# Mutating a minibinder against a STAS domain-containing protein

The target was a STAS domain-containing protein from Gammaproteobacteria.

Target sequence: MAHSVDFNLPENMTIANIHSMHEEFEALVDKQDCDEVVLKGEGVVRADTAGLQLLVAFVQATKERQINVTWDHPSEKLCKAAEILGVASYIGIH

Starting binder sequence: SKEEFEKELEEFIERFKELAKEAGYGLNTPVSPDEMMKVVKKAEREMPSNKDFILELKLIVNLAKNLGQKVKPIQLVLLLELAFN

Modelled complex:
């Protein structure tokens, strides 16, 4: 039976918040025995390339551990950034 | 002021586009991350006061490198505008 874990993304997916986000993502991947993570992006107001890089690294780690990633309301700014760099499909934004 | 910042961003972007063109890269030219970093570092030498813009460009190029992708000057411009507008 699949275990699904929700993760609320912070308002700022930016370089100023990267260290805190990195620690939370590592804890989620290393300590969770789950089959799915649902990223809740509705609260994200700001995103830069540091935030995008962190999401790419997170998705790479989940793929290595056979954890599926899905999105709940990715913000428009995050979607645009992912589309510009061509990684939307890789991180599961459709 | 907001207007002064927007003008500073626009001037930085226009000069970055010129530097890319001088290196032989049009806006849609796929460029290896290592070669694009050379353009970004030239922009850093010319415009050292624009540290935040330079950092963002470096992060974009590093992300493309980590993904094994080439990167186009237009992608850097659009991501820079998205990050700061």
């Amino acid at each position: 039976m699949a275990h699904s874990v929700d993760f609320n993304l912070p308002e700022n997916m930016t370089i100023a918040n990267i260290h805190s986000m990195h620690e939370e993502f590592e804890a989620l991947v290393d300590k969770q025995d789950c089959d799915e993570v649902v990223l809740k992006g509705e609260g994200v107001v700001r995103a830069d390339t540091a935030g995008l890089q962190l999401l790419v690294a997170f998705v790479q780690a989940t793929k290595e551990r056979q954890i599926n990633v899905t999105w709940d309301h990715p913000s428009e700014k995050l979607c645009k950034a992912a589309e510009i760099l061509g990684v939307a499909s890789y991180i599961g934004i459709h | 002021s907001k207007e002064e910042f927007e003008k500073e961003l626009e001037e930085f972007i226009e000069r970055f586009k010129e530097l890319a063109k001088e290196a032989g890269y049009g806006l849609n030219t796929p460029v290896s991350p290592d070669e694009m970093m050379k353009v970004v570092k030239k922009a850093e030498r010319e415009m050292p006061s624009n540290k935040d813009f330079i950092l963002e460009l470096k992060l974009i190029v590093n992300l493309a490198k980590n993904l094994g992708q080439k990167v186009k000057p237009i992608q850097l411009v659009l991501l820079l505008e998205l990050a700061f507008n």

All structures and binding outcomes described here were predicted by computer, not measured.

## Round 1: E56A/L67Y

E56A/L67Y was predicted to destabilize the complex severely, so the starting design remained the template, the best design so far. In binder helix 3, Glu56 had hydrogen-bonded to the side chain and backbone of target Thr49, while Leu67 had only grazed target Val56, Leu85 and Val87. The variant could not be placed reliably on the target. Lost hydrogen bonds, the bulkier tyrosine or both may have been responsible.

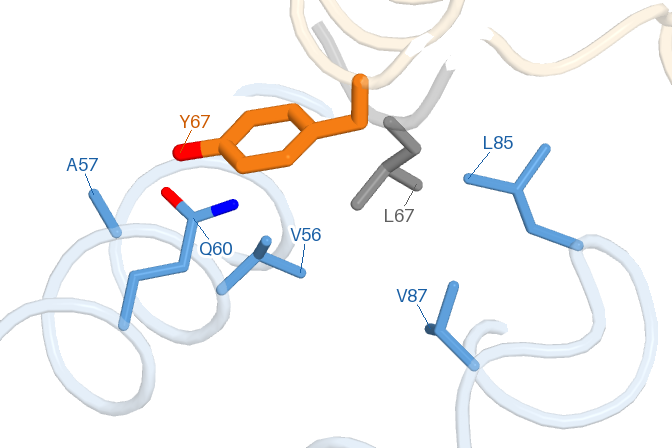
L67Y laid onto the template's pose, with the old side chain gray, the new one orange and target Val56, Leu85 and Val87 among the residues in blue. Only one of the repeated predictions is pictured each time, with dashes for its possible hydrogen bonds; the discussion ignores those that don't recur across predictions.

## Round 2: Q69W/L79T

The Q69W/L79T variant was predicted to bind less strongly than the template and was dropped. At binder loop position 69, tryptophan rested against target Gly86 and Val87, which glutamine had only brushed. In helix 4, Leu79 had packed against target Ala81, Ile84 and Leu85, whereas the smaller, polar threonine made only glancing contacts. That loss plausibly hurt, although the two mutations were not separated.

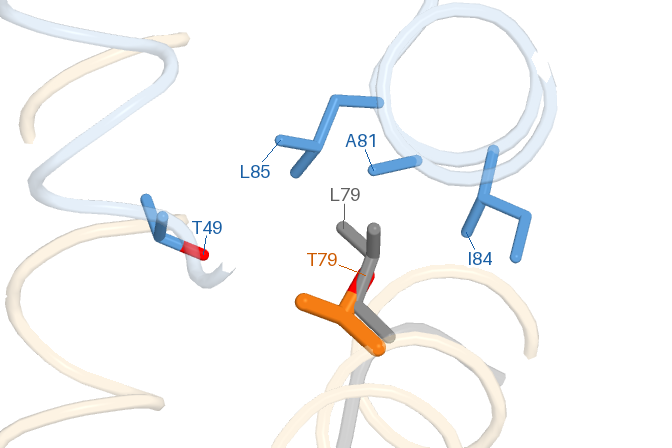
L79T with target Thr49, Ala81, Ile84 and Leu85.

## Round 3: A83R/N85T

The modeled complex suggested that A83R/N85T left binding about the same, and the template was retained. Binder Arg83 lay against target Asp48 as alanine had, with no salt bridge despite the opposite charges. Binder residue 85 kept its hydrogen bond to target Lys77, made through the binder's backbone and so available to either residue.

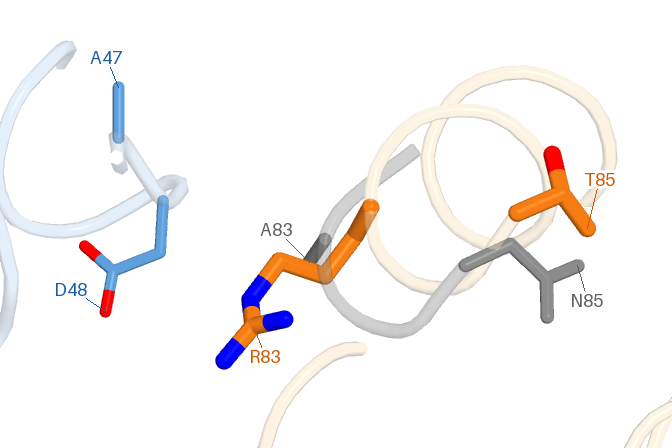
A83R/N85T with target Ala47 and Asp48.

## Round 4: L27E

The L27E variant's predicted affinity was close to the template's, and the mutation was not kept. Neither leucine nor glutamate at this binder loop position made lasting contact with the target, which probably explains why the new charge mattered little.

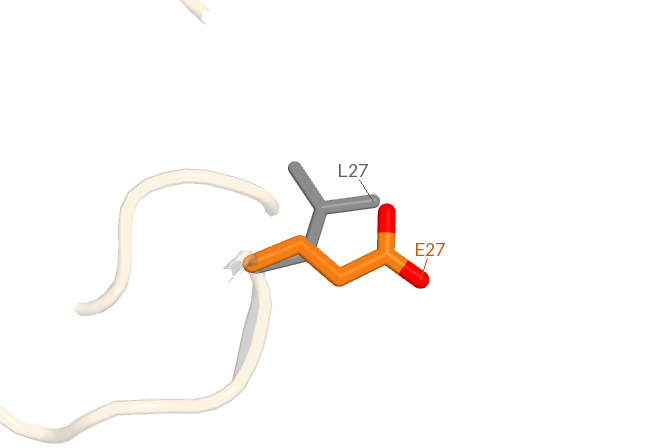
L27E, with no target residue near enough to be drawn.

## Round 5: Q69N

The model suggested that Q69N left affinity roughly where it was, so the template stood. Binder Gln69 had skimmed target Leu85, Gly86 and Val87, and the shorter asparagine held no consistent contact. Those light touches apparently contributed little.

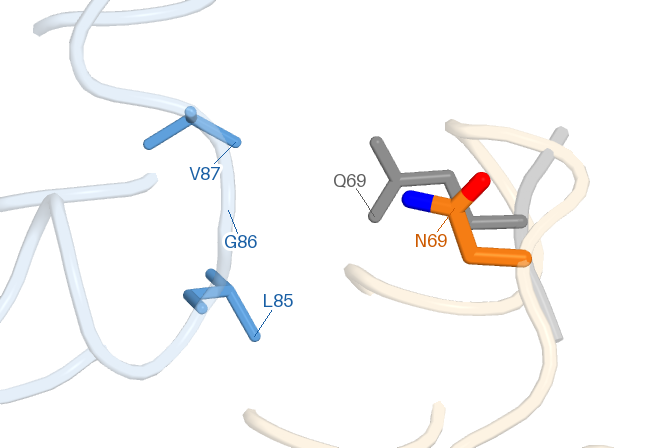
Q69N with target Leu85, Gly86 and Val87.

## Round 6: L79F

L79F stabilized the modeled complex greatly, and the variant became the template. Binder Phe79 kept leucine's contacts with target Ala81, Ile84 and Leu85 and also reached Asp48 and Thr49. The larger nonpolar side chain seems to have bridged these two stretches of the target. Elsewhere, binder Ile60 gained packing against target Leu85, while binder Leu55, Leu63 and Gln75 lost some of theirs.

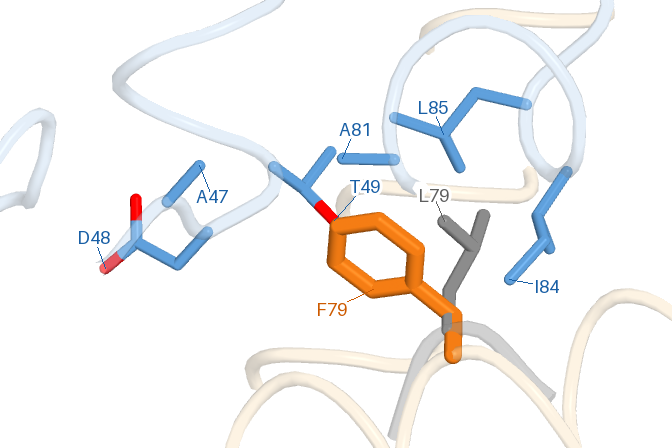
L79F with target Asp48, Thr49, Ala81, Ile84 and Leu85.

## Round 7: L59E

The L59E variant was computed to bind less strongly than the template and was set aside. In binder helix 3, both leucine and glutamate lay against target Thr49, so the contacts alone did not explain the decline. One possibility is the cost of shielding a carboxylate from water without a charged partner.

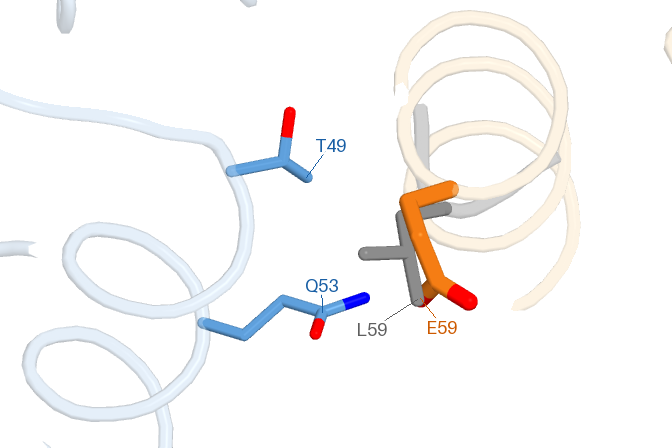
L59E with target Thr49 and Gln53.

## Round 8: L63F/F79Y

In the modeled complex, L63F/F79Y loosened binding sharply, and neither mutation was kept. Binder Leu63, in helix 3, had packed against target Gln53; phenylalanine added Leu52, Val56, Leu85 and Val87. Binder Tyr79 retained the ring's packing and hydrogen-bonded to the backbone of target Ala47, Asp48 and Thr49. However, binder Glu56 lost its bond to the backbone of target Thr49. Either larger side chain may have strained the fit despite adding contacts.

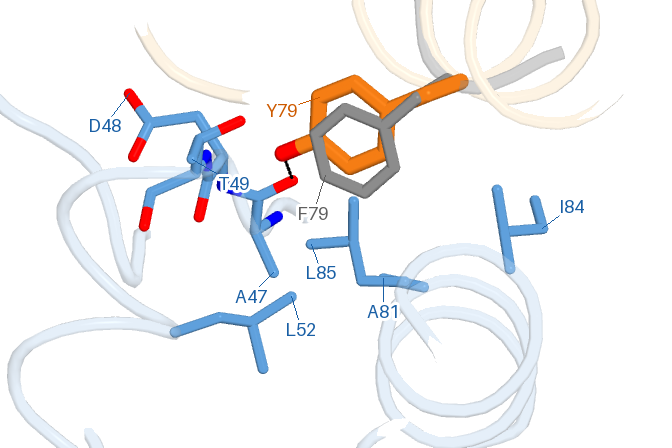
F79Y with target Ala47, Asp48, Thr49, Ala81, Ile84 and Leu85.

## Round 9: I60A

Predicted affinity was lower for I60A than for the template, which was retained. Ile60, in binder helix 3, had nestled against target Thr49 and Leu85, and alanine scarcely reached either. Trimming the side chain probably left a gap that new packing by binder Leu63 and Phe79 could not offset.

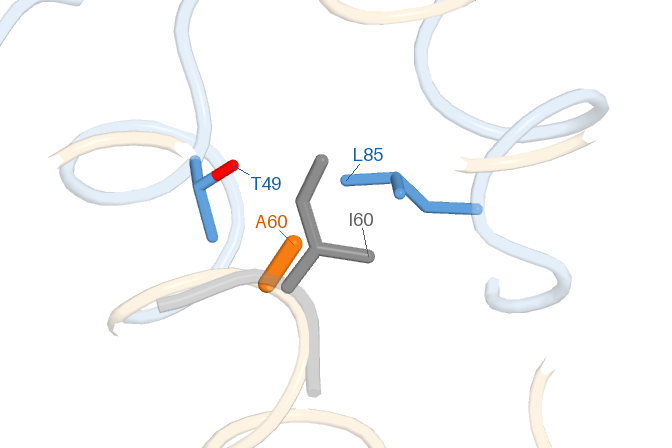
I60A with target Thr49 and Leu85.

## Round 10: N28E/Q69M

The model suggested that N28E/Q69M raised affinity, and both mutations joined Phe79 in the template. Binder loop residue 28 had no persistent target contact before or after. Binder Gln69, which in the outgoing template hydrogen-bonded to the backbone of target Gly86, gave way to a methionine that packed against that glycine. Nonpolar contact there is the more visible explanation, but neither mutation was tested alone.

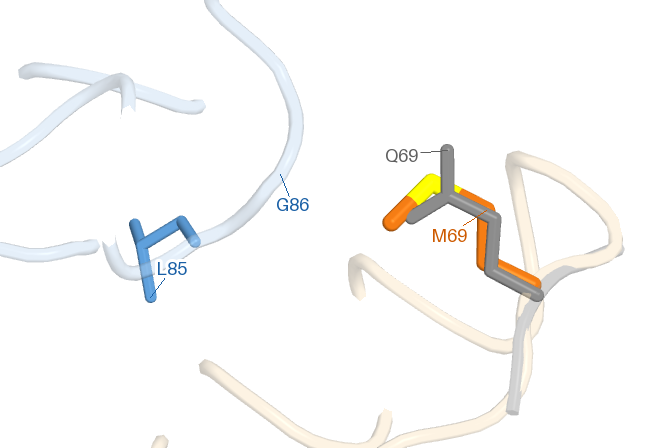
Q69M with target Leu85 and Gly86.

## Round 11: L63F/F79S

L63F/F79S was predicted to destabilize the complex greatly and was discarded. No dependable binding arrangement emerged. Serine is small and polar, ill suited to replacing binder Phe79 against target Ala81, Ile84 and Leu85. Yet L63F, beside target Gln53, was also present in round 8 and may have contributed to both declines.

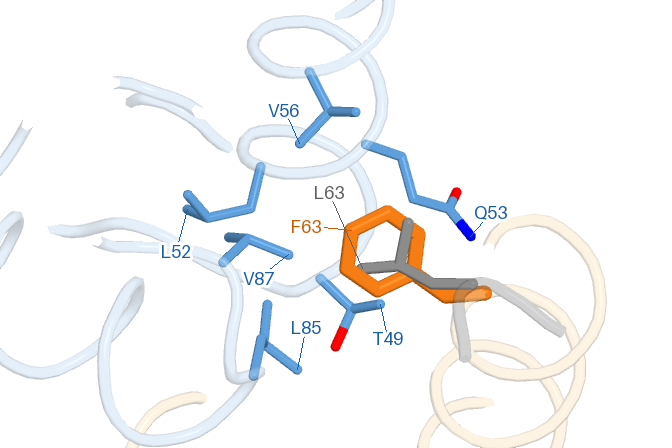
L63F with target Leu52, Gln53, Val56, Leu85 and Val87.

## Round 12: Q75F

The Q75F variant was predicted to bind far less strongly than the template and was not kept. Gln75, in binder helix 4, had hydrogen-bonded to the backbone of target Ile84. A phenyl ring cannot make that bond, a plausible cause, although the variant's placement was too uncertain to reveal new contacts.

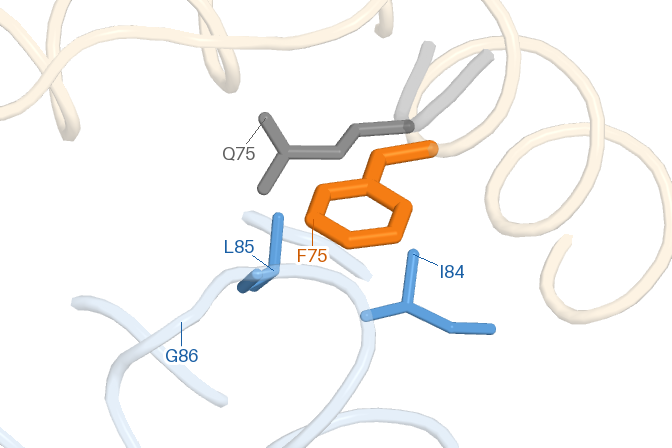
Q75F with target Ile84, Leu85 and Gly86.

## Round 13: F79L

The modeled complex indicated that F79L loosened binding greatly, so phenylalanine stayed. The restored leucine still met target Ala81, Ile84 and Leu85 but no longer packed against Asp48 or Thr49. Binder Ile60, Met69 and Leu82 also lost packing, though binder Leu55, Glu56 and Leu59 gained some. This mirrored round 6, supporting the inference that reach matters here.

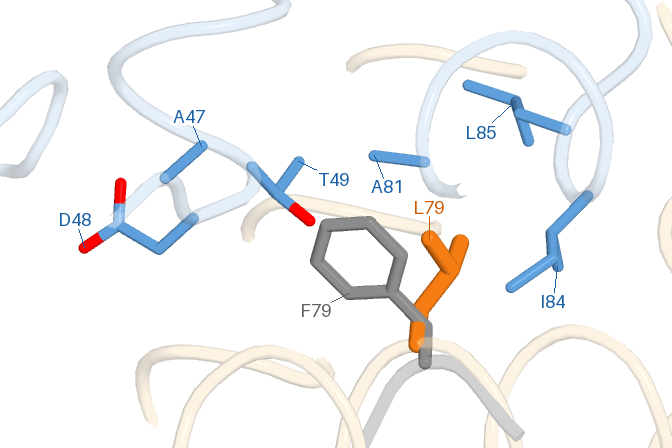
F79L with target Asp48, Thr49, Ala81, Ile84 and Leu85.

## Round 14: L78D

The computed affinity of L78D fell far below the template's, and the mutation was rejected. Leu78, in binder helix 4, had leaned on target Ile84, and the variant had no trustworthy position on the target. A short, charged aspartate is presumably a poor partner for that hydrophobic side chain, and it also tends to weaken helices.

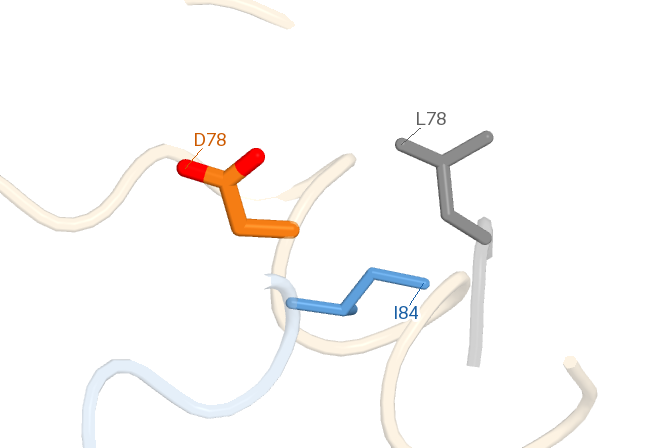
L78D laid onto the template's pose, with target Ile84.

## Round 15: E56F

The model suggested that E56F left affinity far lower than before, and the template was unchanged. Binder Glu56 had hydrogen-bonded to target Thr49 despite the nearby negative charge of target Asp48. Phenylalanine removes both the repulsion and the bonding group, and no reliable complex was obtained. Together with round 1, this suggested that the bonds outweighed the repulsion, though the ring's bulk may also have hurt.

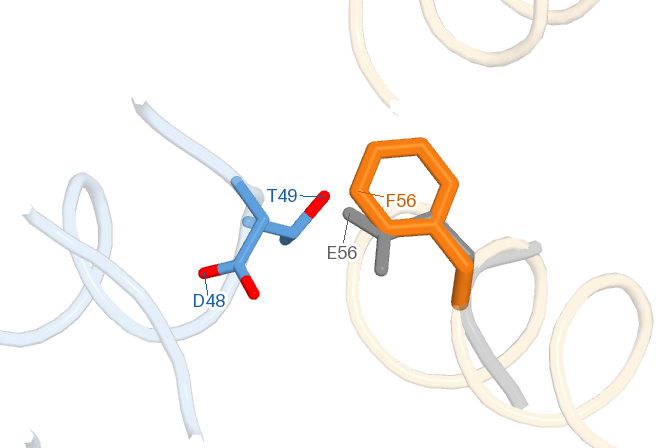
E56F laid onto the template's pose, with target Asp48 and Thr49.

## Round 16: F79A

The predicted outcome of F79A was a much less stable complex, and it was not carried forward. How the variant would sit on the target remained unclear. A methyl group presumably could not fill the space that binder Phe79 had occupied between target Asp48 and Leu85.

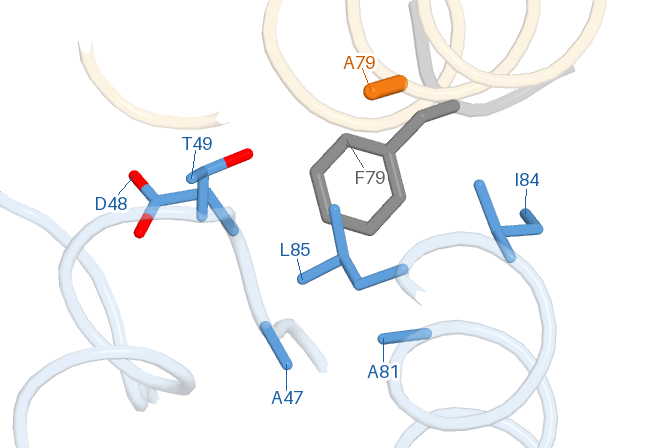
F79A with target Asp48, Thr49, Ala81, Ile84 and Leu85.

## Round 17: F79M

The F79M variant was predicted to bind more strongly than the template and replaced it. Binder Met79 gave up the contact with target Thr49 but kept Asp48, Ala81, Ile84 and Leu85. Binder Leu55, Glu56 and Leu59 gained packing against target Ile15, Thr49 and Ala50, respectively. Leucine had allowed the same gains in round 13 without reaching Asp48. The long, flexible methionine may therefore have combined sufficient reach with a closer fit of helix 3.

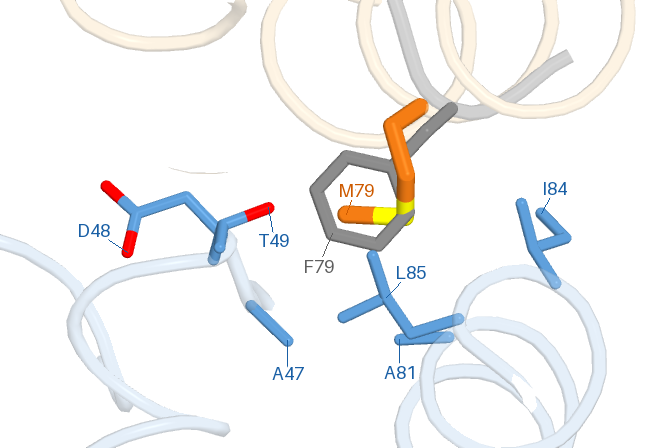
F79M with target Asp48, Thr49, Ala81, Ile84 and Leu85.

## The final design and the target's preferences

The best design carried N28E/Q69M/L79M. It was predicted to bind far more strongly than the starting design, with a confidently modeled interface.

Final binder sequence: SKEEFEKELEEFIERFKELAKEAGYGLETPVSPDEMMKVVKKAEREMPSNKDFILELKLIVNLAKNLGMKVKPIQLVLMLELAFN

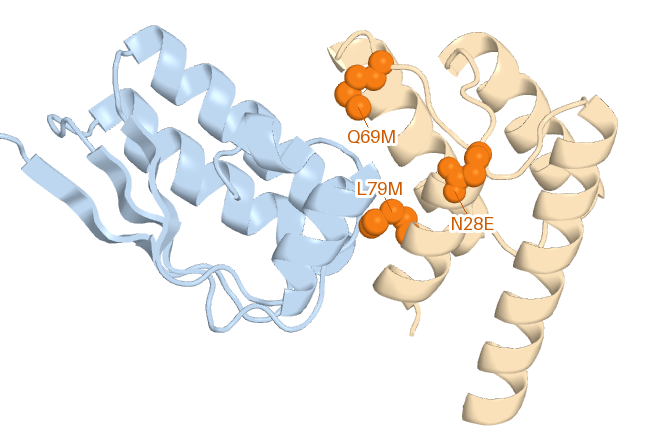
The final complex, with the target pale blue, the binder pale orange and side chains that differ from the start as orange spheres.

The predictions favored a largely nonpolar face on binder helices 3 and 4. Position 79 did best with a hydrophobic side chain spanning from target Ala81, Ile84 and Leu85 to Asp48: methionine first, then phenylalanine, with leucine and alanine far behind. Around it, the predictions favored aliphatic binder residues, with Leu59 against target Thr49, Ile60 against target Thr49 and Leu85, and Leu78 against target Ile84.

They also favored keeping the hydrogen bonds from binder Glu56 to target Thr49 and from binder Gln75 to the backbone of target Ile84. Binder Glu28 and Met69 were supported only as a pair, while L27E, Q69N and A83R/N85T made little difference.

The changes to avoid, by these predictions, were acidic residues at binder positions 59 and 78, small ones at 60 and 79, phenylalanine at 56 or 75, and Phe63 combined with Tyr79, which added contacts yet weakened modeled binding.